The target was prefoldin subunit 1, with this sequence: MSIPNEALQKVLQEIETQAILSQQQLSVVKSQIASKQRDSRLLQLTEAELNSLPPSTKVYEGVGKMFVHEETSKVKQRLETERNGLEEDVKGLKKKQNYLETTFTNASDHMNRILNRS

The starting antibody Fv, numbered sequentially along its heavy chain (HC) and light chain (LC), was this: VH: QVQLVQSGAEVKKPGASVKVSCKGSGYNFTRTTMHWVRQAPGQRLEWIGEIFPLISWTKYNQKFKGRVTLTVDISASTAYMELSSLRSEDTAVYYCARNPTLPKDEDGIIWGQGTLVTVSS VL: DVVMTQSPLSLPVTPGEPASISCRSSQSLLSSRGFNLLNWYLQKPGQSPQLLIYGAVVQASGVPDRFSGSGSGTDFTLKISRVEAEDVGVYYCMQSVQFPNTFGQGTKVEIK

Modelled complex:
Amino acid sequence: MSIPNEALQKVLQEIETQAILSQQQLSVVKSQIASKQRDSRLLQLTEAELNSLPPSTKVYEGVGKMFVHEETSKVKQRLETERNGLEEDVKGLKKKQNYLETTFTNASDHMNRILNRS
Amino acid sequence: QVQLVQSGAEVKKPGASVKVSCKGSGYNFTRTTMHWVRQAPGQRLEWIGEIFPLISWTKYNQKFKGRVTLTVDISASTAYMELSSLRSEDTAVYYCARNPTLPKDEDGIIWGQGTLVTVSS
Amino acid sequence: DVVMTQSPLSLPVTPGEPASISCRSSQSLLSSRGFNLLNWYLQKPGQSPQLLIYGAVVQASGVPDRFSGSGSGTDFTLKISRVEAEDVGVYYCMQSVQFPNTFGQGTKVEIK
Repeated sequence: MSIPNEALQKVLQEIETQAILSQQQLSVVKSQIASKQRDSRLLQLTEAELNSLPPSTKVYEGVGKMFVHEETSKVKQRLETERNGLEEDVKGLKKKQNYLETTFTNASDHMNRILNRS
Repeated sequence: QVQLVQSGAEVKKPGASVKVSCKGSGYNFTRTTMHWVRQAPGQRLEWIGEIFPLISWTKYNQKFKGRVTLTVDISASTAYMELSSLRSEDTAVYYCARNPTLPKDEDGIIWGQGTLVTVSS
Repeated sequence: DVVMTQSPLSLPVTPGEPASISCRSSQSLLSSRGFNLLNWYLQKPGQSPQLLIYGAVVQASGVPDRFSGSGSGTDFTLKISRVEAEDVGVYYCMQSVQFPNTFGQGTKVEIK
């Protein structure tokens, strides 16, 4: 029994549209992950440098157009908080990446299986 | 909200047929596939087949070798599974489950409540 | 048919502790596009199965964050970071890479 070409074509077109949108969104998400991972790595290196200093060592930290004298323990705490925030952001973005990568492939493979195409 | 409601329990004799219904609501019936899965007592889940209501195309598990027929009534948003030549080992809970064809349907696979089919002499 | 093998088949847990369930397939579940066609389901006592994870790694809508999936190819893992009393039931993996779809034996998670 033949199926109306129009209805099947609409379903296939919707899948193609979602594939294009998912690829565009995936590119953005991958860029965001890379950016946040770079920032997190820079904070990690700064923390390692501060860890090589005596606990009471005082350092200067940029605040706007000036540097403010701070204890290394306070700087370490702020860097750790910021790095943890970046790590949470990356975790959320990776969940979105998993969704976008799975979504198009799942729809395409499902339709191929239904239509008896390998 | 997506909901699948199946027909009630059935008791059949060997050699008879059973037809289980599965009515869907809360989603576009033609934009999903309907799967049928059974679970015999103490056994793992077993996939029976699937139907795509939009085009009424089916896939069957060859284990059932022509004994199963999947159909749909689009106007009633209802899928049917008919199993013929029943045997005692066909005693199981039969489930329908919808699988969206498009990724926007975030719920993924939703299952009906199950229909117990008992085959005894 | 693709054979799905779960371990352990029985998993007594203490509430608040992590749990881990393994699923192995007799052949790769990767599609040609690099997507693992593996789902995890939970069947709570007296209920129909419910989807937890699809695509090996994607949480289904409404599934708590304590559930996560990992793995690729032939080896897959479902993790529960902190088991709650409501998590008891039988967990199944299922492949959809090759017809017919096939399920693992199930892993019964219960409070010890």

Every structure here, and every judgment that binding rose, fell or held, was computed rather than measured.

In the first step, swapping in HC L102S and HC K104R was predicted to leave the antibody a far weaker binder. HC L102 had rested against target E14 and I15, and HC K104 against target Q18. The variant could not be placed reliably. Losing leucine's nonpolar surface may have hurt, but the two effects could not be separated, and the starting antibody remained the working design.

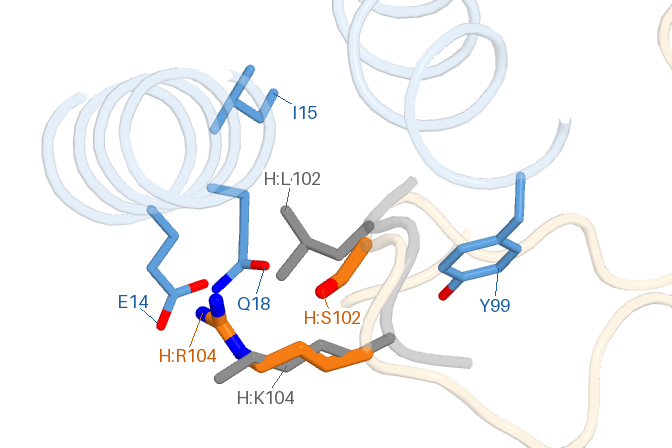
HC L102S and HC K104R are laid onto the earlier pose, with old side chains gray, new ones orange, and target E14, I15, Q18 and Y99 blue. Here and below, any dashes link polar atoms that lie close in one sampled model; the text goes by what most predictions agree on, which may be fewer bonds.

For binding to the target, LC R33N was predicted to be strongly detrimental. The arginine had lain against target T105 and hydrogen-bonded to S108. No dependable pose emerged, so we can only infer that the short, neutral asparagine lacked the necessary reach or charge.

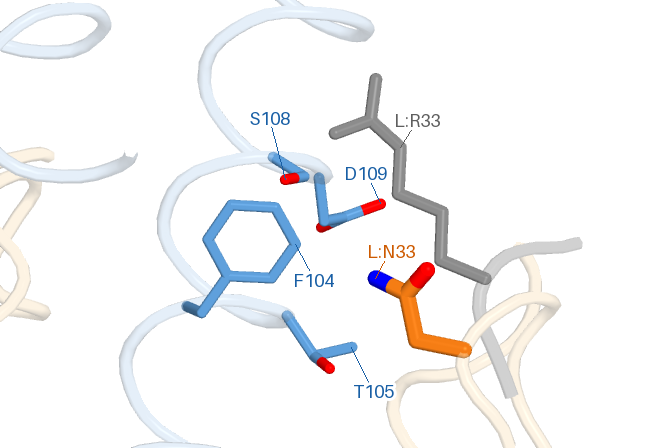
LC R33N appears with target F104, T105, S108 and D109.

Next came HC K104T alone, and the computed call was worse. Threonine may be too short to lie against target Q18 as lysine had, though the variant's position was uncertain.

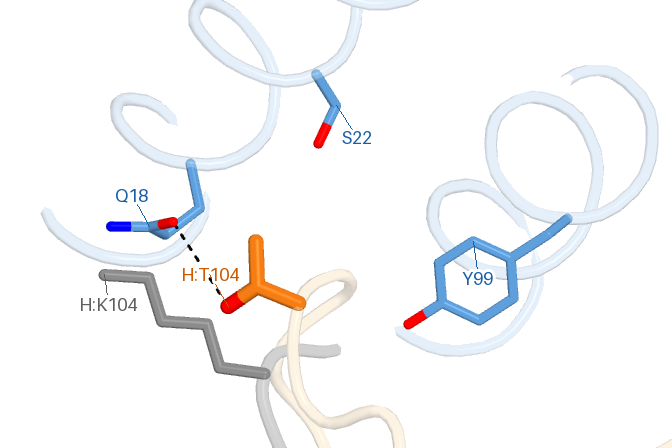
HC K104T appears with target Q18, S22 and Y99.

Swapping in LC R33Q and LC Q59S was expected to leave a much weaker binder. LC Q59 had only grazed target K95, whereas LC R33 had engaged target T105 and S108. There was no trustworthy structure, but the earlier asparagine result made the missing arginine the likelier cause.

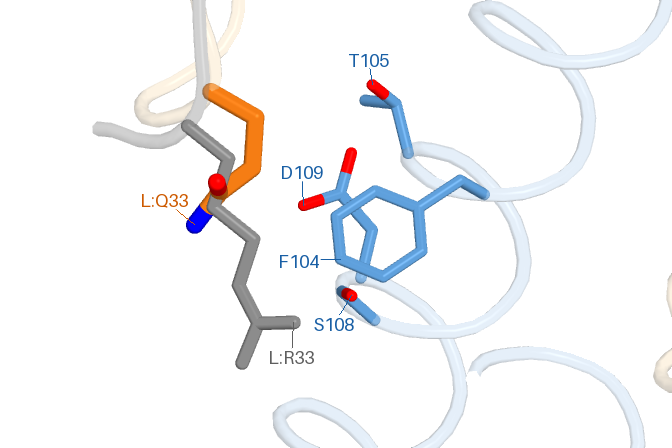
LC R33Q is shown beside target F104, T105, S108 and D109.

For predicted binding, LC V58T with LC F99D was strongly detrimental. The valine had sat against target N98, Y99 and T102, and the phenylalanine against target R113. Both substitutions put polar groups at packing positions, a plausible cost, although the model found no convincing arrangement. The working design was still the starting one.

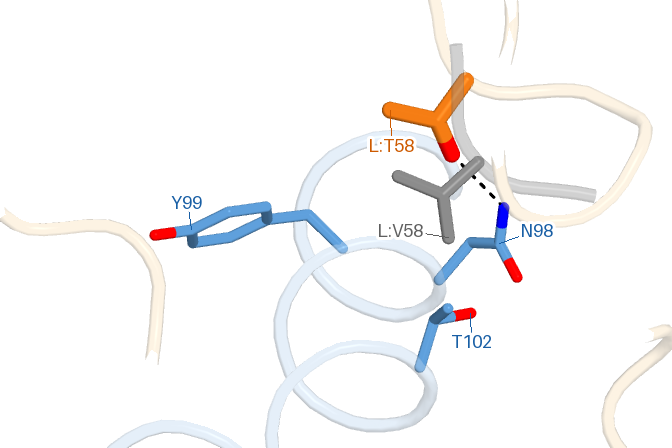
LC V58T is shown beside target N98, Y99 and T102.

On HC T101L with LC F99I, the computed call was better. HC T101 had merely brushed the target, while leucine packed against target V11 and M111, hydrophobic helix residues that suit a nonpolar partner. LC I99 kept the contact with target R113. Elsewhere, HC F52 gained target L8, while HC P103 lost target A107 and LC R33 lost its hydrogen bond to target S108. The leucine's packing was an attractive explanation, but neither substitution was tested alone. Both entered the working design.

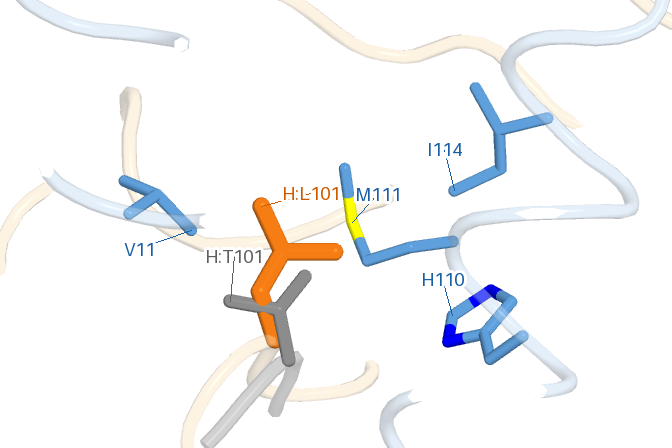
HC T101L appears among target V11, H110, M111 and I114.

Swapping in LC L37Y gave a weaker predicted binder. Leucine had skimmed target N106 and D109; tyrosine hydrogen-bonded to D109 and pressed against it and R113. However, HC T33, HC W57 and LC R33 lost their packing with target I114, L115 and T105, respectively. The larger ring may have bought its contacts by disturbing others, and it was not kept.

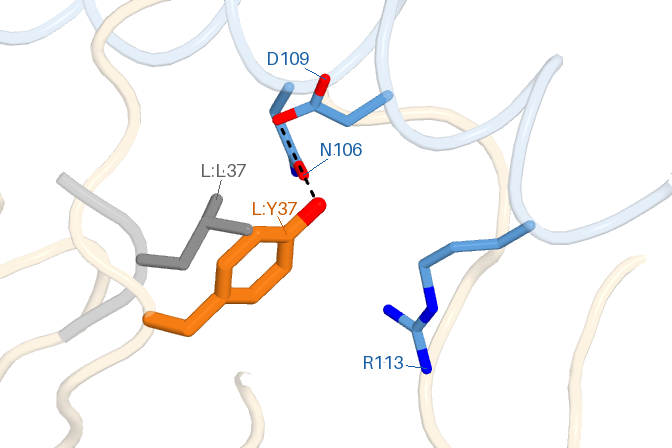
LC L37Y is drawn with target N106, D109 and R113.

For binding, HC T33S with LC R33N was computed to be severely detrimental. HC T33 had hydrogen-bonded to target H110 and packed against it and I114. In the working design, LC R33 now formed a salt bridge with target D109. The variant had no reliable pose, and since LC R33N had already done badly alone, the serine's share was unknown.

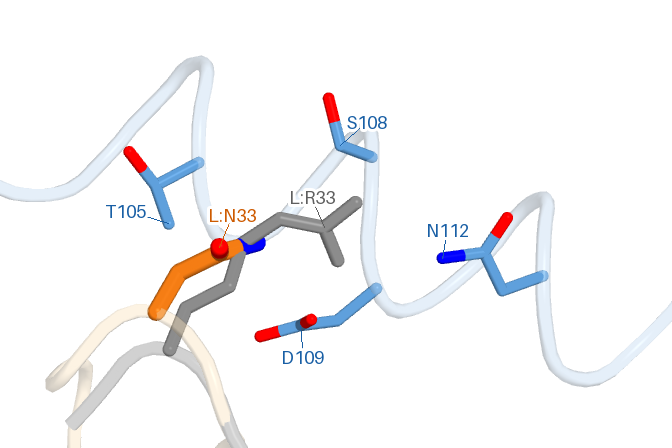
LC R33N is laid onto the earlier pose beside target T105, S108, D109 and N112.

For LC N101D, the computed call was no real difference. A hydrogen bond to target R113 became a salt bridge. Perhaps the cost of stripping water from aspartate offset the attraction to an arginine already paired with HC E50. The working design kept its asparagine.

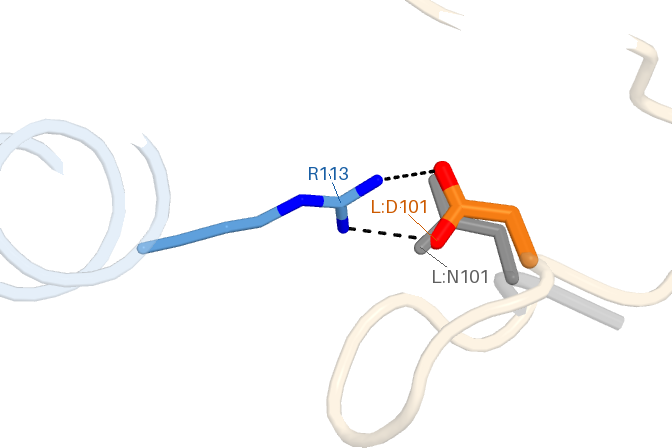
LC N101D is shown with target R113.

Swapping in HC N99F and LC S96N was predicted to weaken binding. HC N99 had packed against and hydrogen-bonded to target H110, but phenylalanine found no consistent partner. LC S96 had bonded to target R113 through its backbone, and LC N96 also bonded to that residue. Losing the polar contact with H110 may have mattered, as may contacts lost at target N116 and R117. Neither substitution was retained.

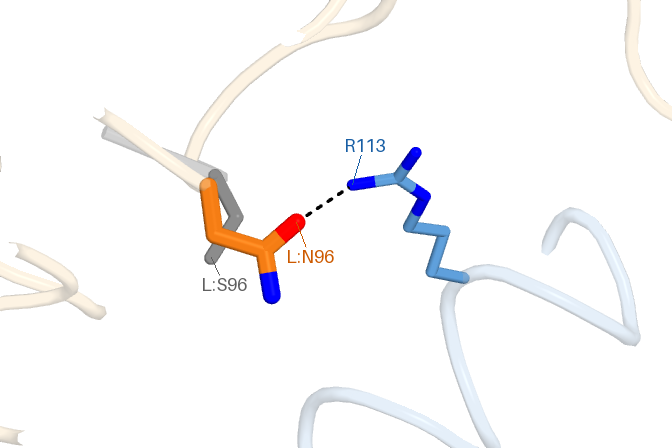
LC S96N is drawn beside target R113.

For modelled binding, HC R31K with HC K59H was highly detrimental. HC R31 had formed a salt bridge with target E14, while HC K59 had touched target I114 and hydrogen-bonded to the backbone of N116. Histidine is shorter than lysine and mostly uncharged, but without a credible pose or separate tests, the cause stayed open.

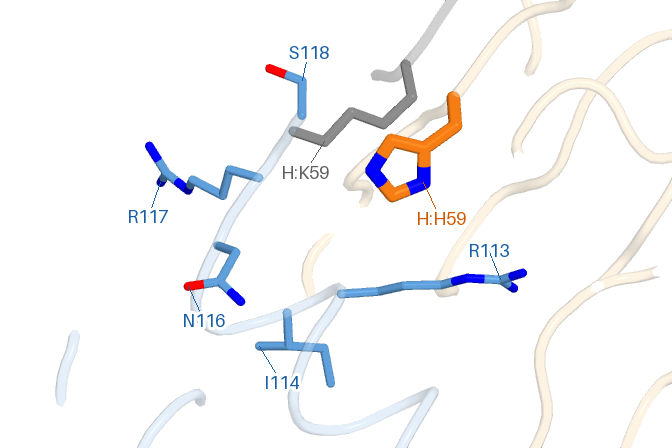
HC K59H appears with target R113, I114, N116, R117 and S118.

On LC R33S with LC V58K, the computed call was far worse. Serine could not reproduce the salt bridge to target D109, and lysine brought a long, charged chain where valine had fitted against target N98, Y99 and T102. Either could have contributed; the complex could not be modelled with confidence.

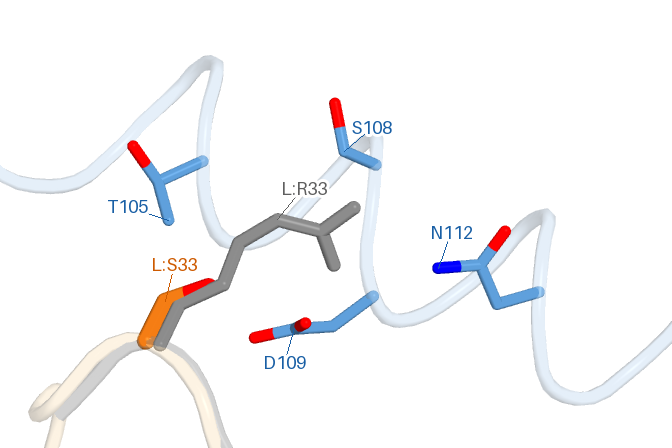
LC R33S is laid onto the earlier pose near target T105, S108, D109 and N112.

Swapping in LC R33V and LC Y54N left a weaker predicted binder. Valine packed against target F104 and T105 but gave up the salt bridge to D109, which also lost its hydrogen bond from LC S31. LC Y54 had packed against and bonded to target T103; asparagine bonded to N106 instead. The new contacts apparently did not repay the old ones, and the working design stood.

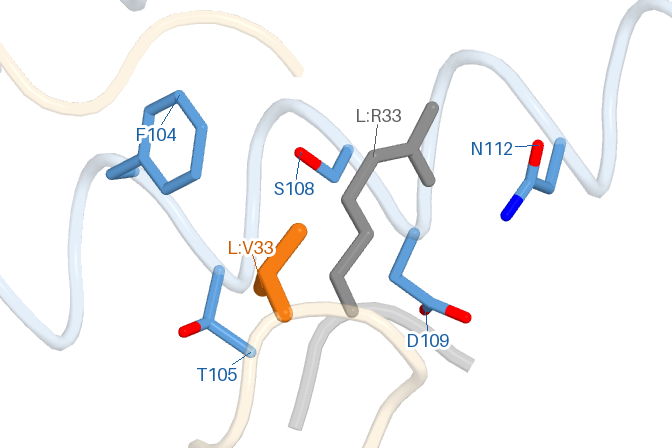
LC R33V appears with target F104, T105, S108, D109 and N112.

For binding to the target, HC E50Y with HC L54I was predicted to be strongly detrimental. HC E50 had paired with target R113, and HC L54 had rested on target A7 and L8. Removing a salt bridge seemed more disruptive than reshaping a hydrophobic side chain, but no secure pose or single substitution confirmed that.

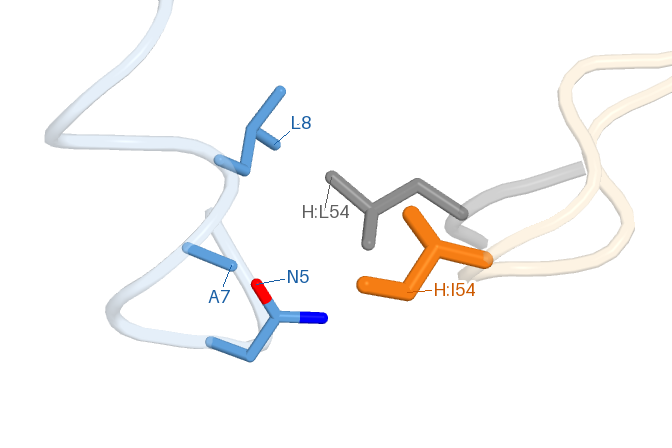
HC L54I is laid onto the earlier pose beside target N5, A7 and L8.

Then came LC F35V, and the computed call was better. Phenylalanine had touched target E101, T102 and T105. Valine kept T102 and T105, and HC P103 regained target A107. A smaller side chain may have let the helix settle more comfortably, although the contacts alone did not establish why. The valine joined the working design.

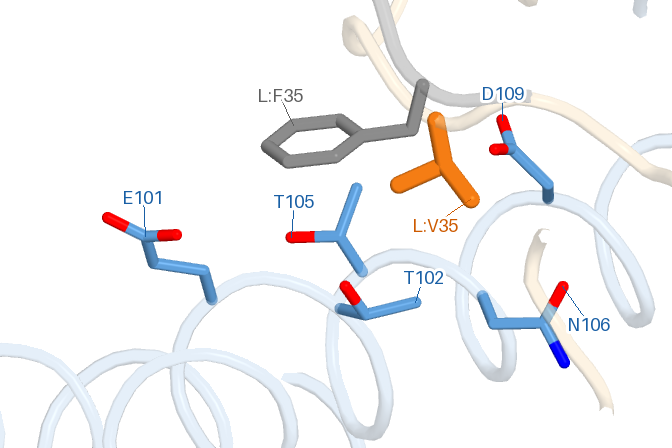
LC F35V is drawn with target E101, T102, T105, N106 and D109.

Swapping in HC I55Y and LC S96Q was predicted to make a stronger binder. HC I55 had leaned on target L8; tyrosine instead lay against N5 and hydrogen-bonded to its side chain and backbone. LC Q96 preserved its own backbone's bond to target R113. HC W57, HC L102 and LC R33 gained packing, while HC L54 and HC K59 lost some. Tyrosine's ring and hydroxyl plausibly suited this polar loop site, but the result belonged to the pair, and both were carried forward.

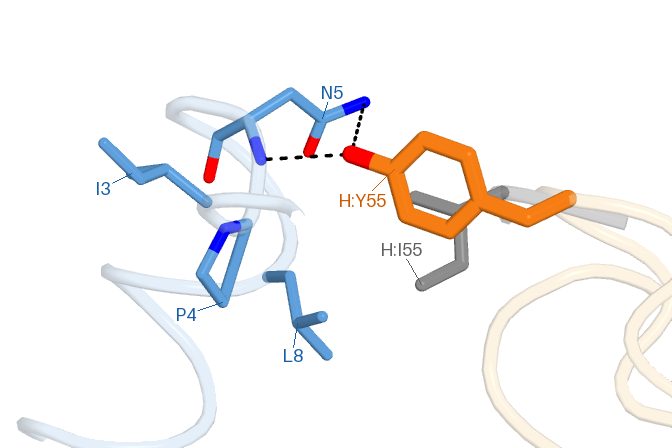
HC I55Y appears beside target I3, P4, N5 and L8.

For predicted binding, HC P100S was detrimental. Proline had hardly touched target H110, whereas serine's backbone hydrogen-bonded to it. Neighbouring contacts shifted: HC L101 and HC P103 gained partners, and HC L102 lost target V11. Proline's value may have lain in holding the loop's shape, and it stayed.

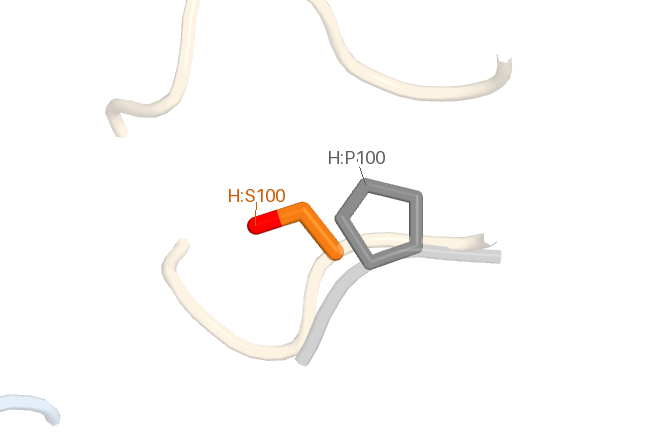
HC P100S is shown with no target residue near enough to draw.

The best design overall therefore carried HC I55Y, HC T101L, LC F35V, LC S96Q and LC F99I. It was predicted to bind far better than the start, with moderate confidence in the modelled interface.

Its sequence was this: VH: QVQLVQSGAEVKKPGASVKVSCKGSGYNFTRTTMHWVRQAPGQRLEWIGEIFPLYSWTKYNQKFKGRVTLTVDISASTAYMELSSLRSEDTAVYYCARNPLLPKDEDGIIWGQGTLVTVSS VL: DVVMTQSPLSLPVTPGEPASISCRSSQSLLSSRGVNLLNWYLQKPGQSPQLLIYGAVVQASGVPDRFSGSGSGTDFTLKISRVEAEDVGVYYCMQQVQIPNTFGQGTKVEIK

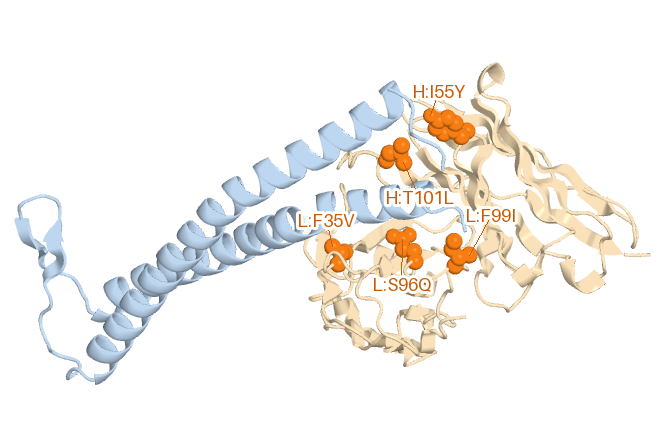
The whole final complex shows the target in pale blue, the binder in pale orange, and side chains that differ from the start as orange spheres.

So what did this target want from a binder? The predictions favored nonpolar side chains on its hydrophobic helix surfaces: HC L101 and HC L102 over target V11, I15 and M111, and aromatic HC F52 and HC W57 around target I114. Near target T102, they favored compact valines, LC V35 and LC V58.

Around that packing, they favored matched polar partners: long, positive LC R33 for target D109, acidic HC E50 for target R113, HC T33 and HC N99 for target H110, and HC K59 for the backbone near target N116. HC Y55 supplied hydrogen bonds to target N5. Many of these preferences rested on paired substitutions or modelled contacts alone.

The predictions argued against replacing LC R33, putting threonine in place of HC K104, crowding the LC L37 site with a ring, or giving up the rigid HC P100. Nor did they reward an added hydrogen bond or salt bridge automatically, so each new contact had to be weighed against what it displaced.